User: Here is a target from the sulfotransferase family, found in an unclassified Synechococcus, and an 83-residue minibinder.

Target, possibly one domain of the protein: MVSFEAFTAEITRGKHDHLLPEHTFVQCLPKMGSTALSASLNNAIHEFEMDSAPQLAAQRNQPGFTSARWQWLHHRRLTLKGKTDVCTSLFLLTADLPTTELEARGFRRLFLNRSLRPWLQSIANWSFQHRQNPLRDTWQRSYQQFVSTSDPSLADTMPPSLTTLKEMVRFWIPIWLTYQHWIATAHLATAPSSNQHQTVLIIDHHSIPKVANKSQFSSQFKREFDRLIPAMPTLSGNPAKDNAFHQAVRAKLLNDKSTL

Starting design: DDIDFFILYAFYSLKFVLSVYKKNPNLSEEEREGSREVLQDAYKTLKKAKKKGIDTEKAKEVRKLLKKLAKLLGFEDEFPPID

This is the structural model for those sequences.
Amino acid sequence: MVSFEAFTAEITRGKHDHLLPEHTFVQCLPKMGSTALSASLNNAIHEFEMDSAPQLAAQRNQPGFTSARWQWLHHRRLTLKGKTDVCTSLFLLTADLPTTELEARGFRRLFLNRSLRPWLQSIANWSFQHRQNPLRDTWQRSYQQFVSTSDPSLADTMPPSLTTLKEMVRFWIPIWLTYQHWIATAHLATAPSSNQHQTVLIIDHHSIPKVANKSQFSSQFKREFDRLIPAMPTLSGNPAKDNAFHQAVRAKLLNDKSTL
Amino acid sequence: DDIDFFILYAFYSLKFVLSVYKKNPNLSEEEREGSREVLQDAYKTLKKAKKKGIDTEKAKEVRKLLKKLAKLLGFEDEFPPID
């Protein structure tokens, strides 16, 4: 995991004209700092054609999906003309793509990441405030599919409706766990075109400048969230700790349907 | 403060340390220090559980696993028995 400062310095040093590599995209979940990141970059676009990803993801089991996914990613590259692609829906189609295959096709993937509890508070509050719109049927199915493709048992814990705070929390935790799985999997890929190990570049949410970043939660929401979700460890960068935390959260969801 | 969750977290982190050790007992300095940190956190969790009078079967498992790993890694004097 690298800091935003280290990432920003690397971009500046590696780009003589202050541009990111032409085919860079940022893979993240909603509420992991994509808005703040895109505002801090000189040549980024935020949420370009974000609805296209769940629409294509719904066809994952159709003939030609693999080719259509690459064509979709190539279309974004051509259309953005070297702008950094910062979009909170890309993960639905790109999370399971091997880093070596992305690099062979001229793509560079960066991850945003965020510790579970602060992320969960942010995305649950957003979902709670926008219950009618933010989780359209297609988007909800795409998130469920994202989990079920990787971990069907975990997907079975996801609620069928999102009307209460508890239901929203239980819907989003599996998505976060699945996202962590794919970050860890991406670390296993080594680029064959170099004799060096390639590391996945991960930007920690806490390292992103607070341009317009504000945590505006009502007192009522904070009390309800704190009652429902106890204090938790943050992401540490220690593989033993982080992996154990993911397993403990997963185990609690599978075995304790009344809490978490 | 959910002590049962932290006991479960300690259990999985100690199991991960054990799996790393079994794959290659010759830990790098970074791996060795990371393992020490895991043991320290598990130990703190067990002390907190004892102070609260919590001695579940999982807490007993964590205690046994911590003792085993402390011996295997040569940290035994850093983790005296909790009672």

How does the binder sit?

Advisor: All structures and binding changes here are computed by a prediction model, not measured. The binder covers a target loop and helix spanning Pro230 to Lys252, so residues numbered in the 200s are the target's, and the rest are the binder's.

The binder's first helix lays Phe5, Leu8, Tyr9 and Tyr12 against the target helix, around Ala244, Phe245 and Ala248. Phe6 rests on Pro233 in the loop, and Phe16 on Pro239 and Ala240. Asp2 forms a salt bridge with Lys252, while Glu37 and Asp41, on the second helix, pair with Lys241. Each round is compared with the running best, initially this design.

User: The first round swaps leucine 8 to isoleucine and aspartate 41 to tryptophan. Leu8 touches Ala248, and Asp41 pairs with Lys241. What does this do to affinity?

Advisor: It reduces predicted affinity, so the starting design stays. No reliable bound arrangement emerges. Tryptophan cannot form the salt bridge, and isoleucine suits a helix less well than leucine, so either could be responsible.

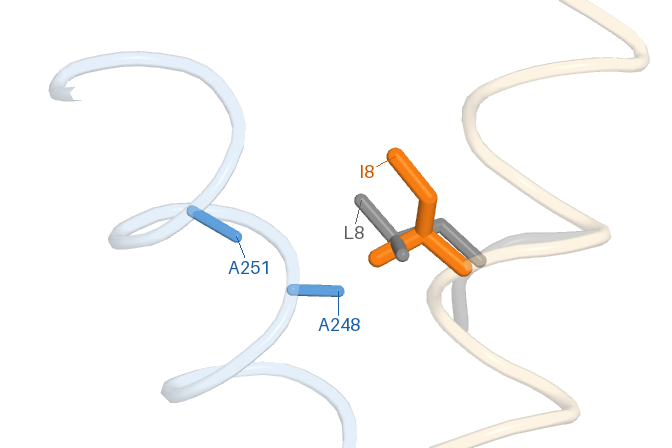
Leucine 8 to isoleucine near Ala248 and Ala251, with the old side chain gray, the new one orange and target residues blue. Throughout, dashed lines are the polar contacts of just the one model drawn; only those that persist from model to model count as bonds in the text.

User: How would phenylalanine 6 to leucine with tyrosine 9 to glycine change the interaction? Phe6 lies on Pro233, and Tyr9 on Pro233, Lys241, Ala244 and Phe245.

Advisor: It would be expected to weaken it greatly, and both swaps are dropped. The model cannot place this binder with confidence. Glycine probably empties a central spot and loosens the helix, though Leu6 may contribute.

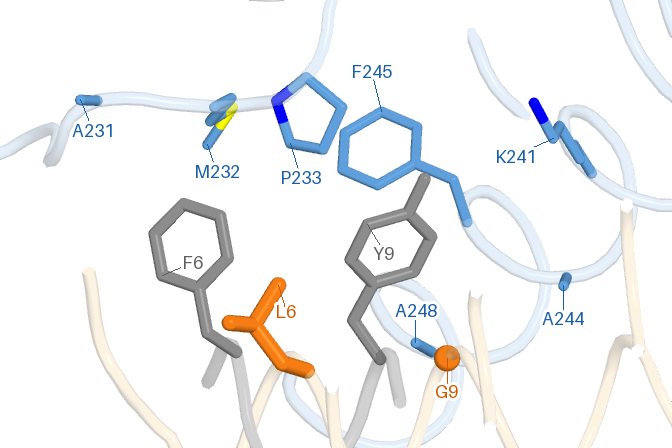
Tyrosine 9 to glycine and phenylalanine 6 to leucine, with Pro233, Lys241, Ala244 and Phe245.

User: Tyr12 covers Ala244, Gln247, Ala248 and Ala251. Does tyrosine 12 to arginine raise, lower or preserve binding?

Advisor: It lowers predicted binding sharply, so Tyr12 stays. The variant has no dependable fit. Small alanine side chains leave a shallow, nonpolar surface that likely suits a flat ring better than a flexible, charged chain.

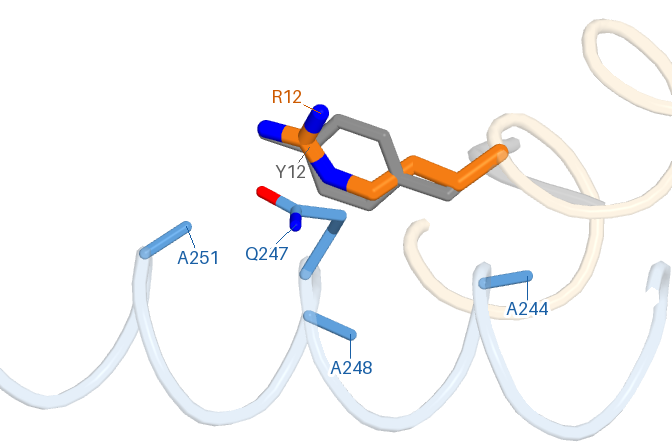
Tyrosine 12 to arginine, with Ala244, Gln247, Ala248 and Ala251.

User: Phe16 rests on Pro239 and Ala240. Does phenylalanine 16 to tyrosine damage binding?

Advisor: It doesn't; predicted binding improves, making this the running best. Tyr16 touches the same residues. A hydroxyl may be comfortable at this edge of the site, but the contacts don't explain the gain.

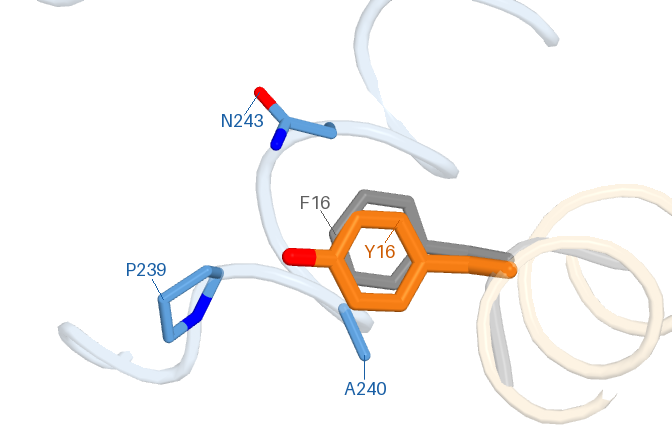
Phenylalanine 16 to tyrosine, with Pro239, Ala240 and Asn243.

User: Next come phenylalanine 5 to tyrosine and glutamate 37 to glutamine. Phe5 sits against Phe245, Ala248 and Val249, and Glu37 pairs with Lys241. What happens to affinity?

Advisor: The computed affinity falls steeply, and neither swap is kept. The binder's position becomes uncertain. Tyrosine may push a hydroxyl into a greasy patch, while glutamine gives up the charge that attracts Lys241. Their effects can't be separated.

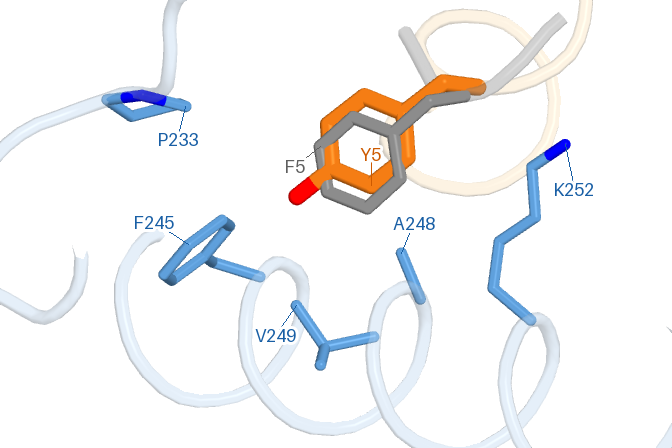
Phenylalanine 5 to tyrosine, with Phe245, Ala248 and Val249.

User: How would phenylalanine 5 to leucine with tyrosine 9 to isoleucine change the interaction? Phe5 meets Phe245, Ala248 and Val249, while Tyr9 spans Pro233, Lys241, Ala244 and Phe245.

Advisor: It would strengthen it in the model, and both swaps carry forward. Leu5 reaches Met232 alongside Ala248 and Val249, and Ile9 touches Pro233, Phe245 and Ala248. Smaller nonpolar side chains may nestle better between loop and helix, even though Tyr16 leaves Pro239 and Asp41 loses its salt bridge.

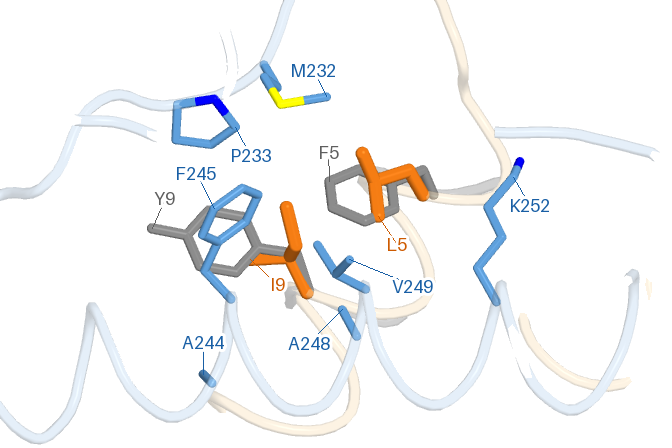
Phenylalanine 5 to leucine and tyrosine 9 to isoleucine, with Met232, Pro233, Phe245, Ala248 and Val249.

User: Tyr12 still lies over Ala244, Gln247, Ala248 and Ala251. Is binding raised, lowered or preserved by tyrosine 12 to lysine?

Advisor: It is predicted to be much lower, so the running best stands. No convincing complex forms in the model. Like arginine, lysine presumably covers the alanines poorly, and the patch offers no acidic partner for its charge.

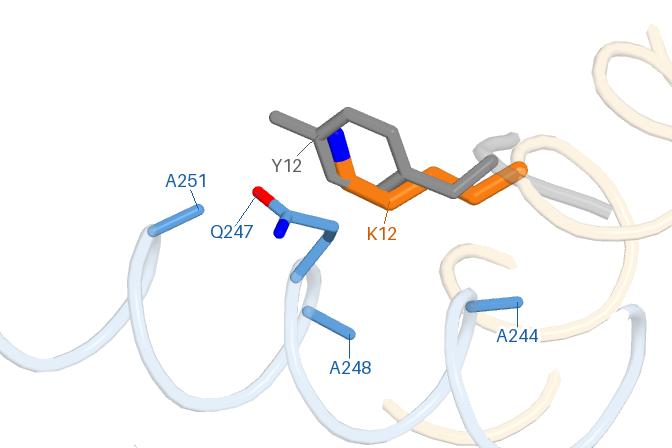
Tyrosine 12 to lysine, with Ala244, Gln247, Ala248 and Ala251.

User: With Leu5, Ile9 and Tyr16 in place, and Tyr12 on that same patch, does tyrosine 12 to arginine harm binding?

Advisor: It does; predicted binding suffers badly, and Tyr12 remains. Again the placement is unreliable. The same result in two backgrounds suggests a mismatch with the target surface itself.

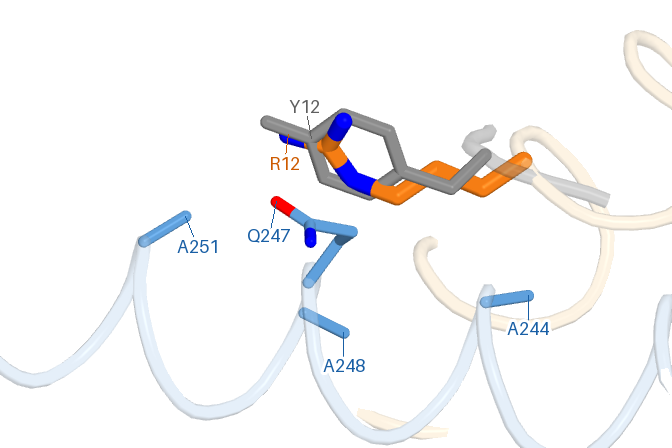
Tyrosine 12 to arginine, beside Ala244, Gln247, Ala248 and Ala251.

User: Lys52, on the second helix, has no stable contact with the target. What does lysine 52 to arginine do to affinity?

Advisor: It raises predicted affinity, and Arg52 joins the running best. Arginine makes no lasting target contact either, so the interface offers no explanation. An effect on the binder's own fold is possible.

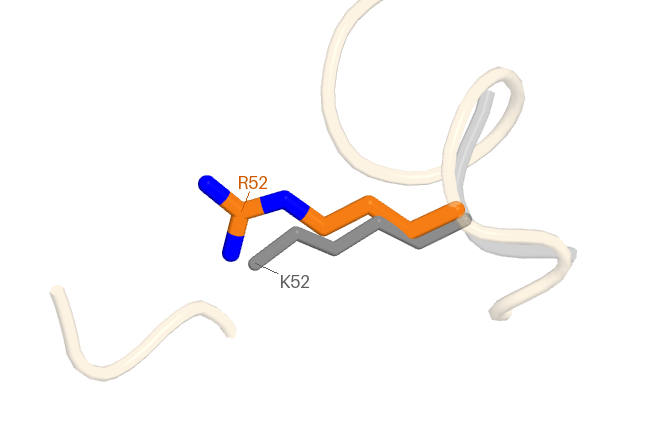
Lysine 52 to arginine, with no target residue close enough to draw.

User: Asp1 grazes Pro230 and Ala231, and Ile9 touches Pro233, Phe245 and Ala248. How would aspartate 1 to asparagine with isoleucine 9 to valine alter the interaction?

Advisor: The model expects a much weaker one, so both are discarded. Asn1 has no consistent contact, and Val9 keeps only Phe245. Phe6 picks up Ala231, but Asp2 loses its salt bridge to Lys252 and Tyr12 leaves Ala251. Valine may be too short to link loop and helix, though the lost charge at position 1 could also matter.

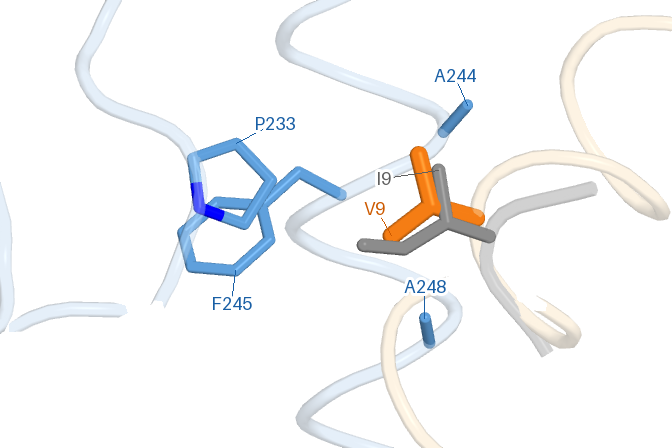
Isoleucine 9 to valine, with Pro233, Ala244, Phe245 and Ala248.

User: Now take isoleucine 9 to glutamine with aspartate 77 to glutamate. Ile9 has those same partners, and Asp77 has no steady one. Does binding rise, fall or hold?

Advisor: It rises in the prediction, and both swaps are kept. Gln9 lies against Pro233, Ala244 and Phe245 and hydrogen-bonds to the backbone of Lys241, while Glu77 stays clear of the target. Asp2 gains a backbone hydrogen bond with Ala231, Leu5 meets Phe245, and Glu37 bonds to Asn238, although Leu8 loses a contact with Lys252. Glutamine plausibly helps by combining reach with a satisfied polar tip, but it isn't tested alone.

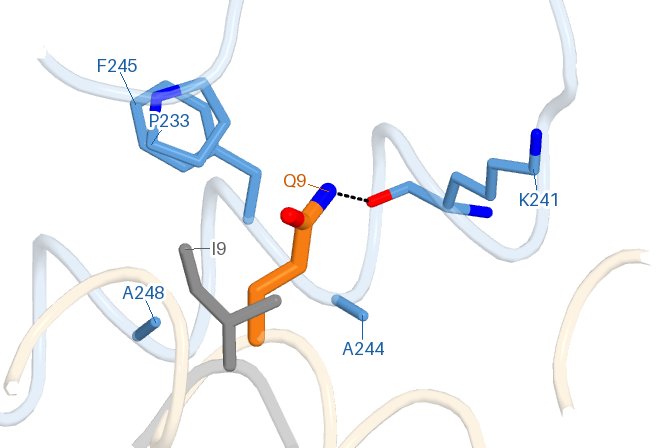
Isoleucine 9 to glutamine, with Pro233, Lys241, Ala244 and Phe245.

User: Leu5 now touches Met232, Phe245, Ala248 and Val249, and Val38 brushes Ala240 and Lys241. Do leucine 5 to phenylalanine and valine 38 to isoleucine damage binding?

Advisor: They do; modelled binding suffers heavily, and the running best is unchanged. There is no trustworthy arrangement to inspect. Both swaps add bulk, so crowding at either position is possible.

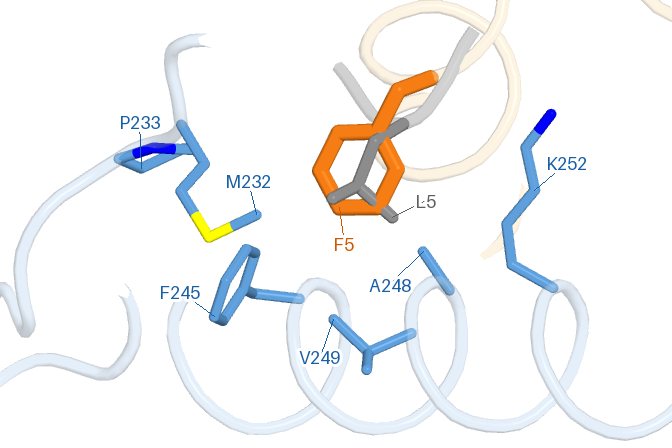
Leucine 5 to phenylalanine, with Met232, Phe245, Ala248 and Val249.

User: Starting from those same Leu5 contacts, what does leucine 5 to phenylalanine alone do to affinity?

Advisor: It greatly reduces predicted affinity, so Leu5 stays. Phe5 keeps Phe245, Ala248 and Val249 but misses Met232. Asp2 comes away from Pro230 and Ala231, and Phe6 from Met232, while Tyr16 gains Pro239 and Gly34 a backbone hydrogen bond to Asn238. The ring, accommodated in the starting design, seems here to tip the binder off the loop.

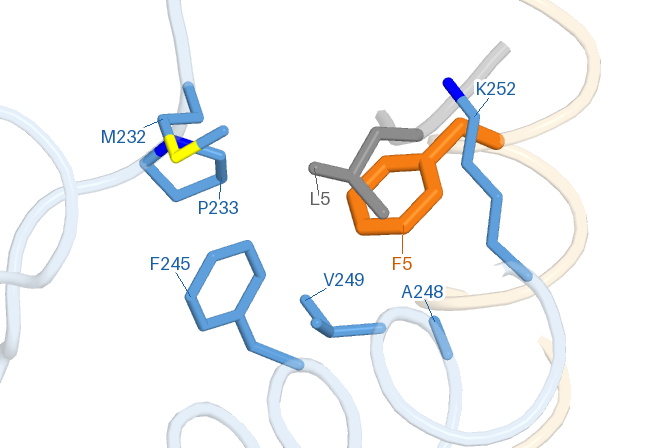
Leucine 5 to phenylalanine, beside Met232, Pro233, Phe245 and Val249.

User: How would tyrosine 12 to histidine change the interaction? Tyr12 continues to cover Ala244, Gln247, Ala248 and Ala251.

Advisor: It would weaken it considerably, by prediction, and the swap is dropped. His12 keeps Ala244, Gln247 and Ala248 and adds a hydrogen bond to Gln247, but no longer reaches Ala251. Broad coverage by a larger, less polar ring appears to matter more than that bond.

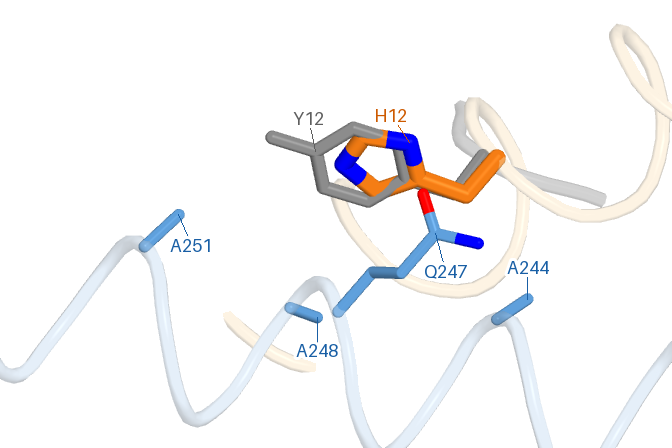
Tyrosine 12 to histidine, with Ala244, Gln247, Ala248 and Ala251.

User: Phe6 lies against Met232 and Pro233. Does phenylalanine 6 to tyrosine raise, lower or preserve binding?

Advisor: It roughly preserves predicted binding, so the running best keeps Phe6. Tyr6 retains both contacts and hydrogen-bonds to the backbone of Met232, while Glu37 loses its bond to Asn238. The gain and loss may offset each other.

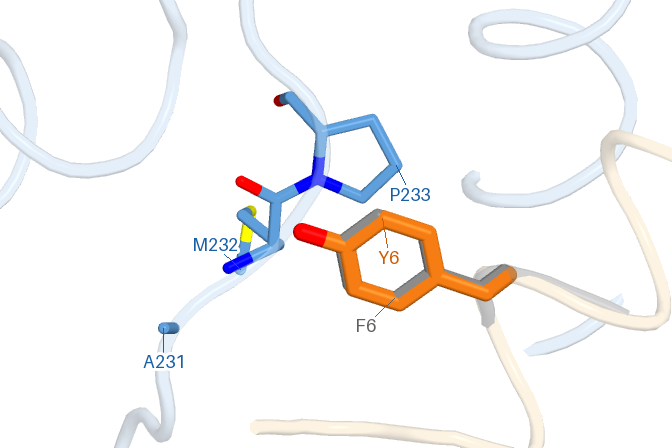
Phenylalanine 6 to tyrosine, with Ala231, Met232 and Pro233.

User: Neither Gly34, on the second helix, nor Leu69, on the third, touches the target consistently. Do glycine 34 to aspartate and leucine 69 to alanine hurt binding?

Advisor: They don't; computed binding improves, and both carry forward. Asp34 rests against Asn238, with a hydrogen bond involving backbone, while Ala69 stays off the target. The new contact is a plausible cause, but an indirect effect of Ala69 can't be excluded.

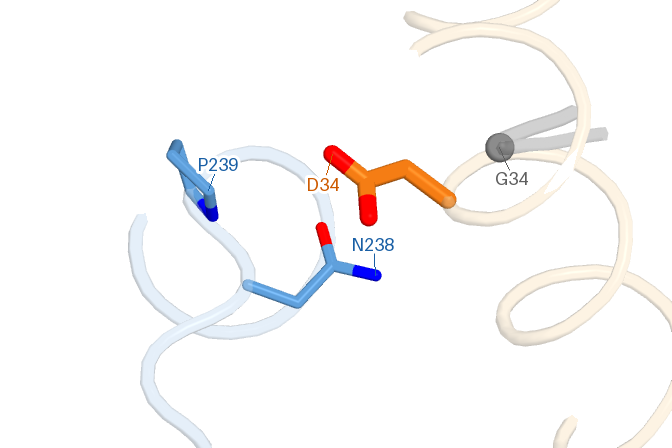
Glycine 34 to aspartate, with Asn238 and Pro239.

User: Phe6 touches Met232 and Pro233, and Asp34 holds Asn238. What do phenylalanine 6 to tyrosine and aspartate 34 to tyrosine do to affinity?

Advisor: They leave predicted affinity about the same, and neither is adopted. Tyr6 again bonds to the Met232 backbone. Tyr34 keeps the contact and backbone hydrogen bond with Asn238 and adds Pro239, but Glu37 loses its salt bridge to Lys241. Position 34 apparently doesn't require a negative charge.

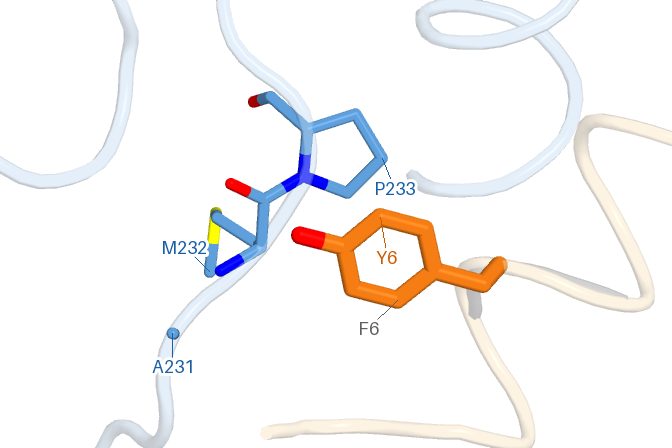
Phenylalanine 6 to tyrosine, beside Ala231, Met232 and Pro233.

User: Which design is best overall, and what does this target want?

Advisor: The best comes from round 16 and carries Leu5, Gln9, Tyr16, Asp34, Arg52, Ala69 and Glu77. Its interface is confidently modelled, and its predicted binding is far better than the starting design's.

Final design: DDIDLFILQAFYSLKYVLSVYKKNPNLSEEEREDSREVLQDAYKTLKKAKKRGIDTEKAKEVRKLLKKAAKLLGFEEEFPPID

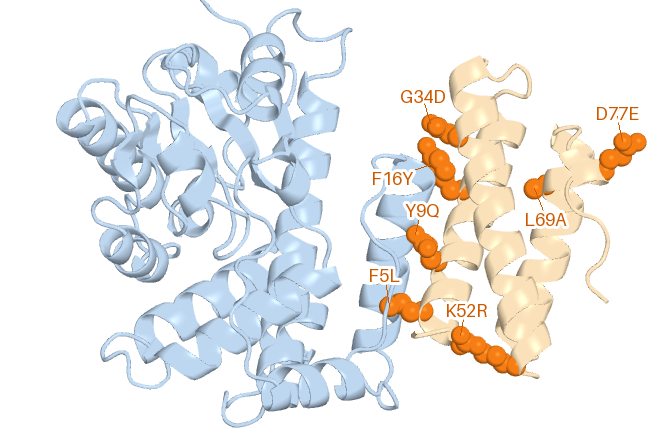
The final complex, with the target pale blue, the binder pale orange and side chains that differ from the start as orange spheres.

The predictions favor a first helix that grips the target's loop and helix together. Position 5 does best with leucine, reaching Met232 as well as Phe245, Ala248 and Val249. Position 9 appears to need enough length to span Pro233 and Phe245, and the best design's glutamine also bonds to the Lys241 backbone. Tyrosine is clearly preferred at 12, over the alanine patch, and beats phenylalanine at 16. Either of those rings serves at 6, and Leu8 remains against Ala248.

Around this core, the favored design keeps acidic Asp2 facing Lys252, and Glu37 and Asp41 facing Lys241, although none is tested alone. Aspartate or tyrosine at 34 can meet Asn238. Arg52 helps the prediction for reasons the contacts don't reveal.

The predictions argue against arginine, lysine or histidine at 12, and against phenylalanine at 5 once Gln9 is present. On evidence from paired swaps only, they also discourage glycine or valine at 9, tyrosine at 5, and removing the acids that face Lys241.